# Reading a nanobody interface, side chain by side chain

The starting design is a 123-residue nanobody that sits against helices and loops of a barstar domain-containing protein from Chryseobacterium.

Target sequence: MTPIKENQFIFSDDGNTKIFLREKYFEFVCLLITDFFKKEIIKNDFYTYFVNLLNDLEDDYGVFFIEHQLPIHWALCIIQNKHTVDTHSSNDESRLIEIWSEFKKQNGLKSFIIG

Starting nanobody: EVQLVESGGGLVQPGGSLRLSCAASGFTIQFYPMSWVRQAPGKGLEWIGTILWDDGKKYNPSLKSLVTISRDNSKNTLYLQMNSLRAEDTATYYCAADSKLDSGRGGLPGNYWGQGTTVTVSS

Predicted structure:
């Protein structure tokens, strides 16, 4: 069950129409919490903040603000209920690559941004 | 040790094309925003574009028609394809990596920069 109200956000990037797959982005962040970090998703203040960030997108700047961070950053922020988190380790990268590859395959995706 | 090494620069005639490479070591470029930046002689830094972890791209609007950024994750290498080169494209071209996930949100590109590769467009 997803709190994302609209699956896609259509936006303009210098006159080009693009699509941000915000529901799939949120789904992947949740997948990292449960499958990568082995944690339950707690609907804390940061969870609510992140849901609103996705639902209240207005333009390309908002999209690129989200996309400048890795989904694992957002996952850690939800887990720790904090806006600033530390990320690490080279061992995590192999598992991230695998999870991302499987998610792309299951959803027919190349990117969360189309266009 | 993090290193970024640009290559592929040189002398090219107006209207020509070049492909620049940025070989990265010490980190996996897929997981960081990667940027190209250039500096013409006597000028400030000019951002060219940025490629994101999921292949999302954003370009400087004034350069968008001239350049294409790509990445080969298996070679840990970033590329800049430049076409229809003009004298004003003469510059040193740098690649940059944002290795601080928390600090990469809207600041200057990257904490790590390559040494640059020089492109001279002259007849």
């Amino acid at each position: 069950m997803t709190p994302i109200k609209e699956n896609q956000f259509i936006f303009s990037d210098d006159g080009n129409t693009k699509i941000f797959l915000r529901e799939k982005y949120f789904e992947f962040v949740c997948l990292l919490i449960t499958d990568f970090f082995k944690k339950e998703i707690i609907k804390n203040d940061f969870y609510t903040y992140f849901v609103n960030l996705l639902n209240d997108l207005e333009d390309d700047y908002g999209v690129f603000f989200i996309e400048h961070q890795l989904p694992i950053h957002w996952a850690l922020c939800i887990i720790q209920n904090k806006h600033t988190v530390d990320t690490h380790s080279s061992n995590d990268e192999s598992r991230l690559i695998e999870i991302w590859s499987e998610f792309k395959k299951q959803n027919g995706l190349k990117s969360f941004i189309i266009g | 040790e993090v290193q970024l090494v640009e290559s592929g620069g040189g002398l090219v005639q107006p209207g020509g094309s070049l492909r620049l490479s940025c070989a990265a070591s010490g980190f996996t470029i897929q997981f960081y925003p990667m940027s190209w930046v250039r500096q013409a002689p006597g000028k400030g830094l000019e951002w060219i574009g940025t490629i994101l972890w999921d292949d999302g791209k954003k370009y400087n609007p004034s350069l968008k028609s001239l350049v294409t950024i790509s990445r080969d994750n298996s070679k840990n290498t970033l590329y800049l394809q430049m076409n229809s080169l003009r004298a004003e494209d003469t510059a040193t071209y740098y690649c940059a990596a944002d290795s601080k996930l928390d600090s990469g949100r809207g600041g200057l590109p990257g904490n790590y920069w390559g040494q640059g590769t020089t492109v001279t467009v002259s007849s």

Numbering runs sequentially along each chain, without an antibody scheme. The nanobody's CDR1 loop meets the target helix bearing Glu93, Leu96 and Ile97. CDR2 spans target Phe64, Glu67, Trp100 and Ser111, while CDR3 reaches target Thr87. All structures and binding outcomes here are computed, and none has been checked by experiment.

## CDR2 and the neighbouring loops

The first mutant combines Leu52Lys, Asp54Met and Lys58Val, and is predicted to bind far worse than the start. It cannot be placed reliably on the target, so its contacts are unknown. The original side chains provide packing against target Phe64, hydrogen bonding to Ser111 and salt bridges to Asp13 and Asp60, any of which may matter.

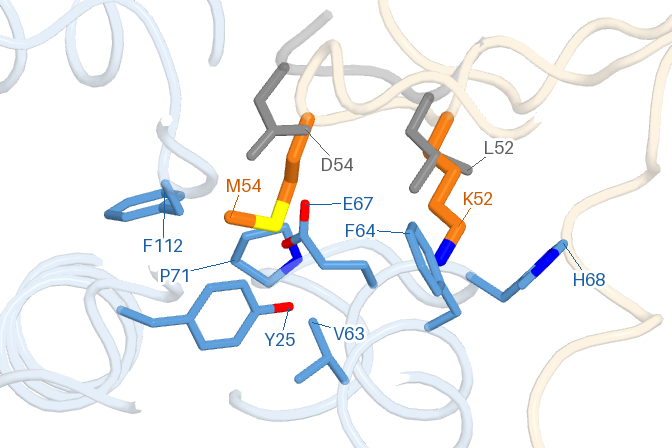
Asp54Met and Leu52Lys on the starting pose near target Phe64, Glu67 and Phe112, with old side chains gray, new ones orange and target residues blue. Throughout, dashed lines are the polar contacts of just the one model drawn; the text follows the consensus of the predictions, so the two can differ.

Phe31Leu, in CDR1, is expected to enhance affinity and becomes the running best. Leucine gives up target Leu70 but still rests against Glu93, Leu96 and Ile97. A smaller hydrophobic side chain may fit this helix more comfortably.

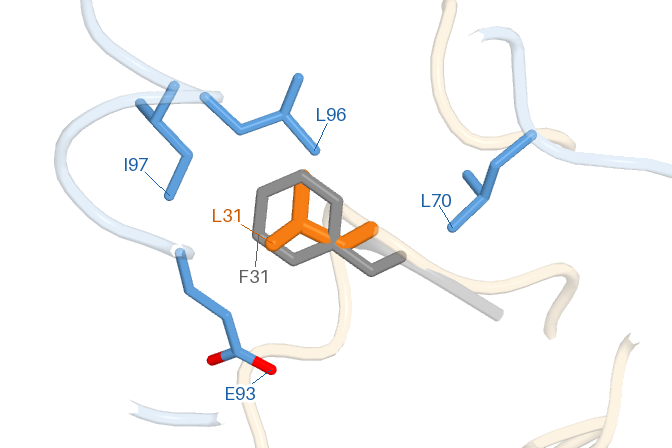
Phe31Leu beside target Leu70, Glu93, Leu96 and Ile97.

In CDR3, Asp102Arg is predicted to be neutral and is not kept. Aspartate only grazes target Thr84 and Val85, and arginine finds no lasting partner, so charge here seems unimportant.

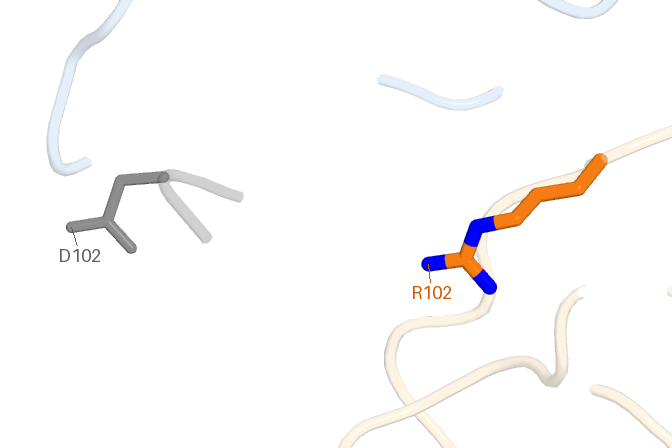
Asp102Arg, with no target residue near enough to draw.

Thr28Ser ranks lower than the running best. Threonine's side chain hydrogen-bonds to target Glu93, whereas serine's bond involves the backbone. Threonine's methyl group may help aim its hydroxyl.

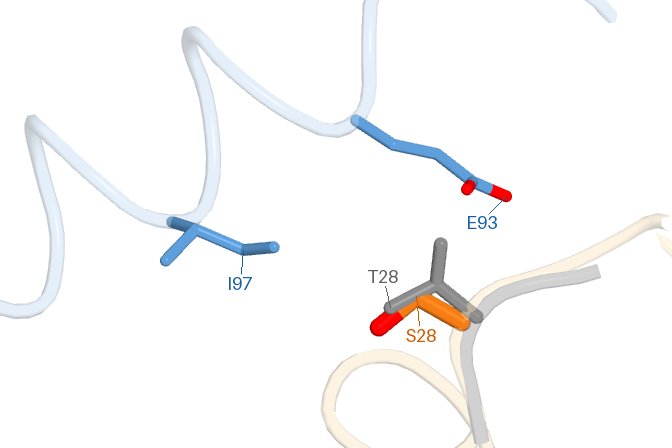
Thr28Ser beside target Glu93 and Ile97.

## Around target Asp13 and Glu93

Gly56Tyr is predicted to be beneficial and is carried forward. Where glycine merely brushes target Ser111, tyrosine hydrogen-bonds to Asp13 and lies against Phe64, Glu67 and Ile113. A ring with a polar tip plausibly suits this mixed surface, although binder Lys57 loses its backbone bond to target Lys18.

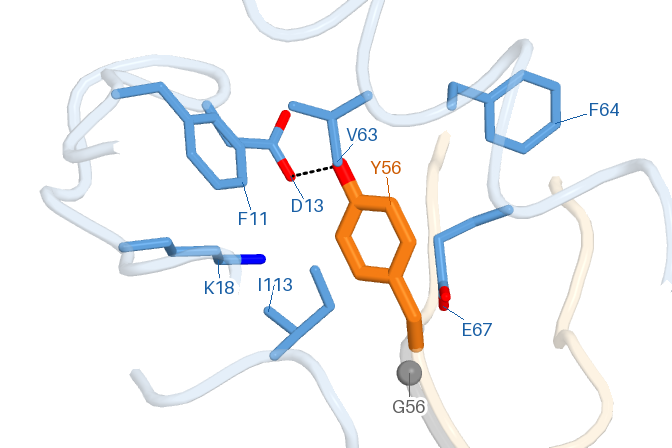
Gly56Tyr among target Asp13, Phe64, Glu67 and Ile113.

Together, Thr28Asp, Asp98Asn and Ser99Glu are expected to reduce affinity. The new aspartate touches target Ile97, but its bond to Glu93 now involves the backbone, and the two negative charges sit close. Repulsion is a possible cause, though the CDR3 replacements, which make no stable target contact, cannot be excluded.

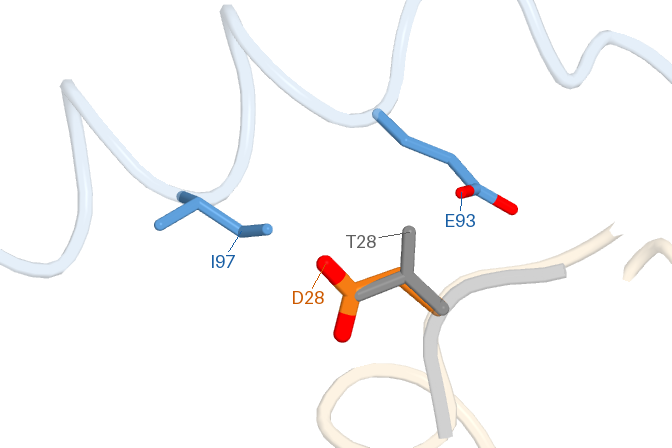
Thr28Asp near target Glu93 and Ile97.

## CDR3 and the surface around target His68

Gly104Leu leaves the ranking essentially unchanged and is set aside. Neither glycine nor leucine engages the target consistently here.

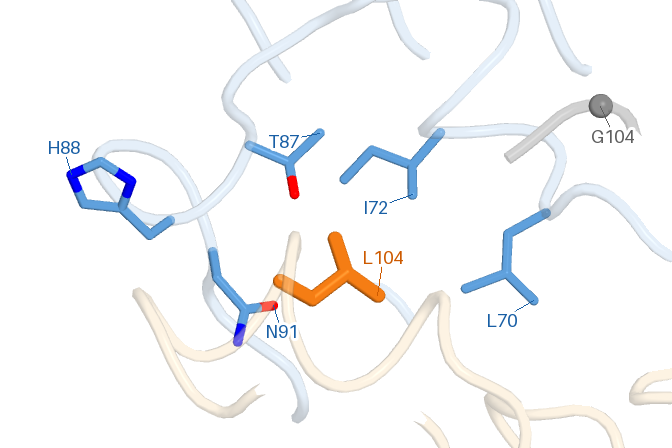
Gly104Leu with target Leu70, Ile72, Thr87 and His88.

Combining Pro33Thr, Thr50Glu and Gly104Leu gives a mutant that ranks higher and becomes the running best. Binder Glu50 hydrogen-bonds to and presses against target His68, where threonine had no partner, while position 33 largely lets go of that histidine. Binder Leu104 now meets target Ile72 and His88, bonding to the latter backbone to backbone. Since the leucine alone is neutral, the glutamate is a plausible contributor, but its effect is not isolated.

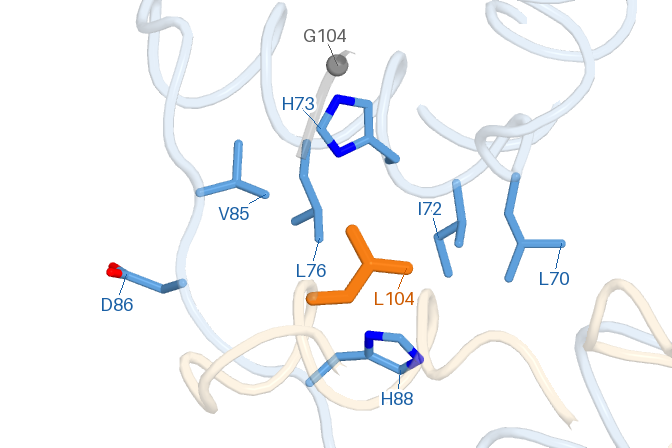
Gly104Leu with target Ile72, His73 and His88.

Thr33Pro, Lys57Thr and Ser99Leu are jointly predicted to be advantageous, and all are kept. The restored proline settles against target His68, while positions 57 and 99 hold no persistent contact before or after. The pose shifts, bringing binder Tyr32 onto target Leu70 and giving binder Leu101 packing and a backbone hydrogen bond with target Gln69. The benefit may therefore be partly indirect.

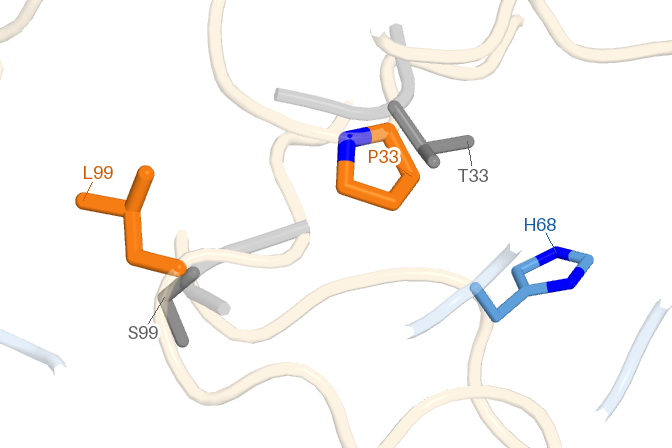
Thr33Pro and Ser99Leu with target His68.

## Between target Glu67 and the Ser111 loop

Asp54Arg is predicted to be severely damaging. Despite lying near the like charge of target Glu67, aspartate nestles against Trp100 and hydrogen-bonds to Ser111 and the backbone of Phe112. The arginine mutant yields no trustworthy pose, perhaps because a long, positive side chain cannot reproduce that arrangement.

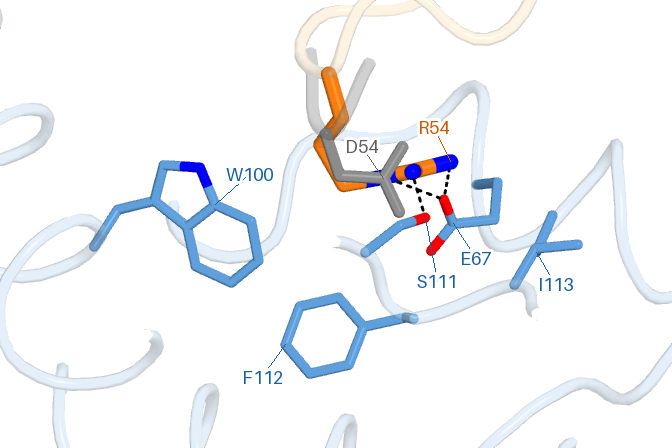
Asp54Arg near target Glu67, Trp100, Ser111 and Phe112.

Next door, Trp53Met is predicted to be tolerated, ranking about level, so tryptophan stays. Methionine retains target Pro71 and Trp100 but loses Phe28, Leu70 and Phe112. New contacts may compensate, including binder Asp54 against target Phe112 and a hydrogen bond from binder Tyr32 to target Glu93.

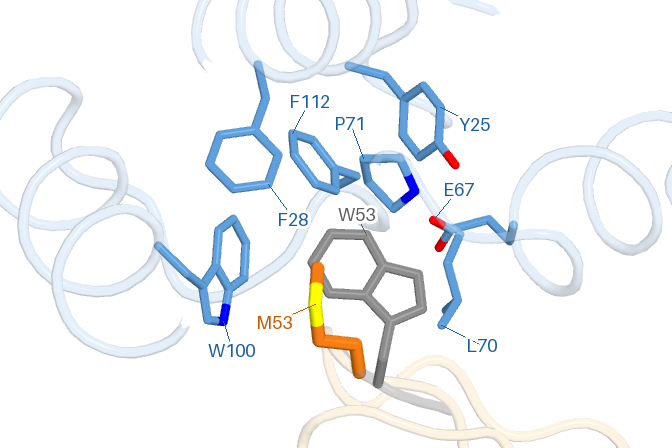
Trp53Met among target Phe28, Leu70, Pro71, Trp100 and Phe112.

With Asp54Phe, the nanobody is predicted to bind far worse. The ring touches target Glu67 and Ile113 but cannot make aspartate's hydrogen bonds to Ser111 and Phe112. Removing the like-charge pairing apparently does not repay that loss.

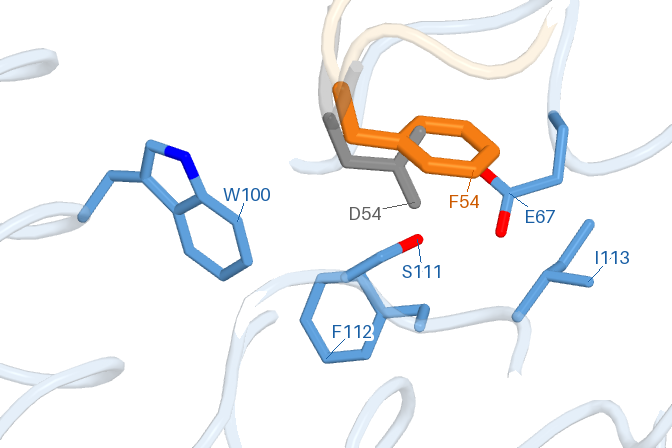
Asp54Phe beside target Glu67, Ser111, Phe112 and Ile113.

Asp54His ranks far lower than the running best. Histidine hydrogen-bonds to target Glu67 and Ser111 and packs broadly, including against Trp100, Phe112 and Ile113. It lacks aspartate's bond to the target Phe112 backbone, which suggests that precise geometry matters more here than extra contact.

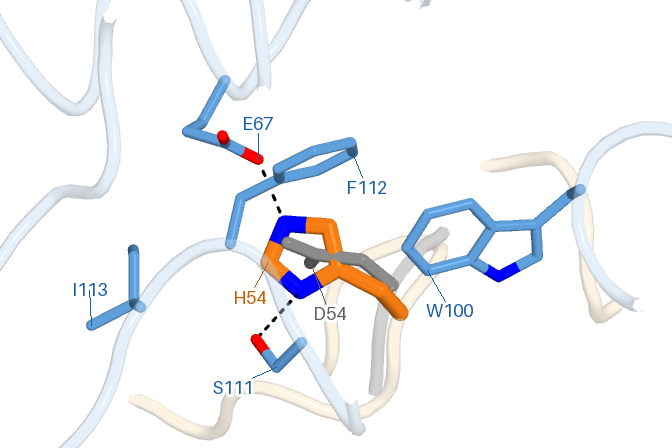
Asp54His with target Glu67, Trp100, Ser111 and Phe112.

The mutant carrying Pro33His, Leu52Ser and Asp54Tyr is expected to reduce affinity sharply. In a shifted pose, the histidine bonds to the backbone of target Glu67 and His68, but serine gives up leucine's packing against Phe64, Glu67 and His68. Tyrosine bonds to target Glu67 instead of Ser111 and Phe112. Either CDR2 loss could contribute.

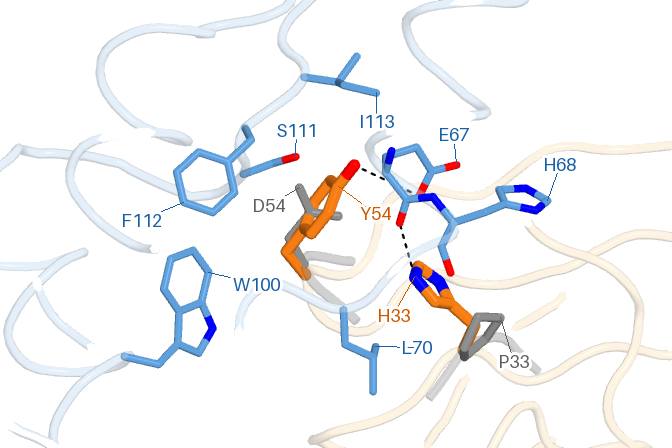
Asp54Tyr and Pro33His near target Glu67, His68, Ser111 and Phe112.

Leu52Arg is predicted to be strongly deleterious. Arginine stays against target Phe64 and forms a salt bridge with Glu67, but leucine's packing with Glu67 and His68 disappears, and binder Leu104 leaves target Phe64. Confining a charge in a spot suited to leucine may cost more than the salt bridge returns.

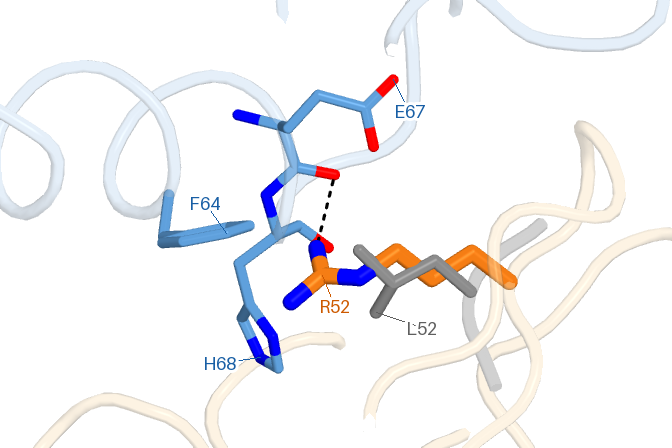
Leu52Arg beside target Phe64, Glu67 and His68.

## The target's Glu93 helix and Phe64 patch

Thr28Arg, Leu31Asn and Tyr56Ala together rank lower. Arginine touches target Glu93 without threonine's hydrogen bond, and asparagine loses leucine's hold on Leu96 and Ile97. Alanine keeps target Ile113 but no longer reaches Asp13, Lys18 or Phe64. Each replacement removes something, so the blame cannot be assigned to one.

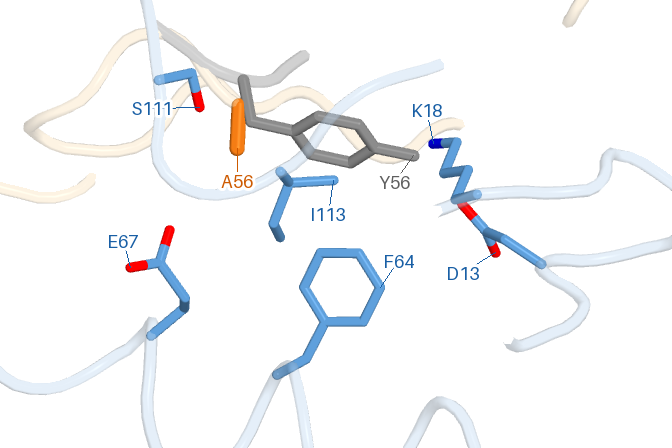
Tyr56Ala with target Asp13, Lys18, Phe64 and Ile113.

A mutant with Leu31Met, Tyr56Glu and Leu104Lys is predicted to bind much worse. Methionine keeps target Leu96 and Ile97 but drops Glu93. Glutamate bonds to target Ser111 instead of Asp13 and loses Phe64, while lysine abandons leucine's contacts with Phe64 and His68. Trading nonpolar packing for charges is a likely, though unseparated, cause.

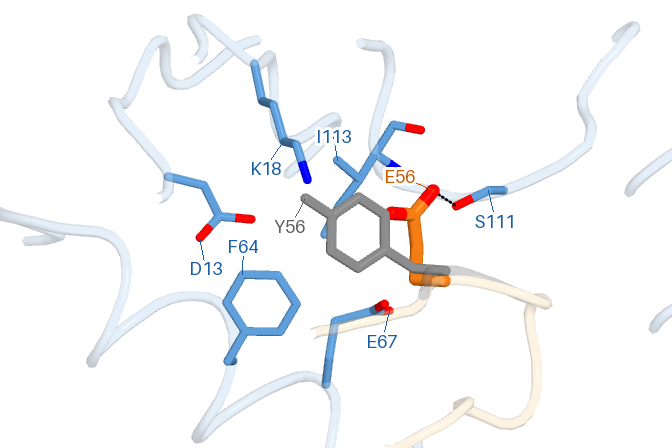
Tyr56Glu near target Asp13, Phe64, Ser111 and Ile113.

## The whole interface

The overall best design carries Phe31Leu, Thr50Glu, Gly56Tyr, Lys57Thr, Ser99Leu and Gly104Leu, and is predicted to bind far better than the start.

Its sequence: EVQLVESGGGLVQPGGSLRLSCAASGFTIQLYPMSWVRQAPGKGLEWIGEILWDDYTKYNPSLKSLVTISRDNSKNTLYLQMNSLRAEDTATYYCAADLKLDSLRGGLPGNYWGQGTTVTVSS

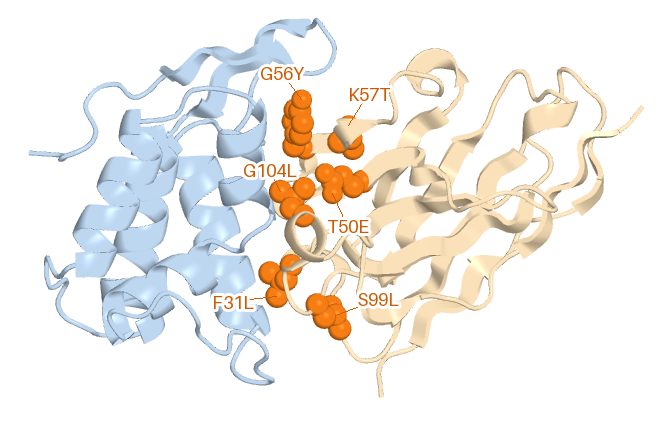
The final complex, with the target pale blue, the binder pale orange and side chains that differ from the start as orange spheres.

The predictions favor an interface centred on the binder's CDR2. Position 52 suits leucine, lying against target Phe64, Glu67 and His68. Position 54 suits aspartate, bonded to target Ser111 and the Phe112 backbone, and position 56 suits tyrosine, reaching target Asp13 and Phe64. Position 53 is more forgiving, accepting either hydrophobic side chain tried, tryptophan or methionine.

In CDR1, they favor Thr28 for its bond to target Glu93, and leucine over phenylalanine at 31. Binder Pro33, Glu50 and Leu104 gather around target His68, though the support for them comes only from combined replacements.

The predictions argue against larger side chains at 54, positive charge at 52 and, less certainly, charged replacements at 56 and 104. Above all, they discourage pairing with target Glu67 at the expense of existing packing and hydrogen bonds.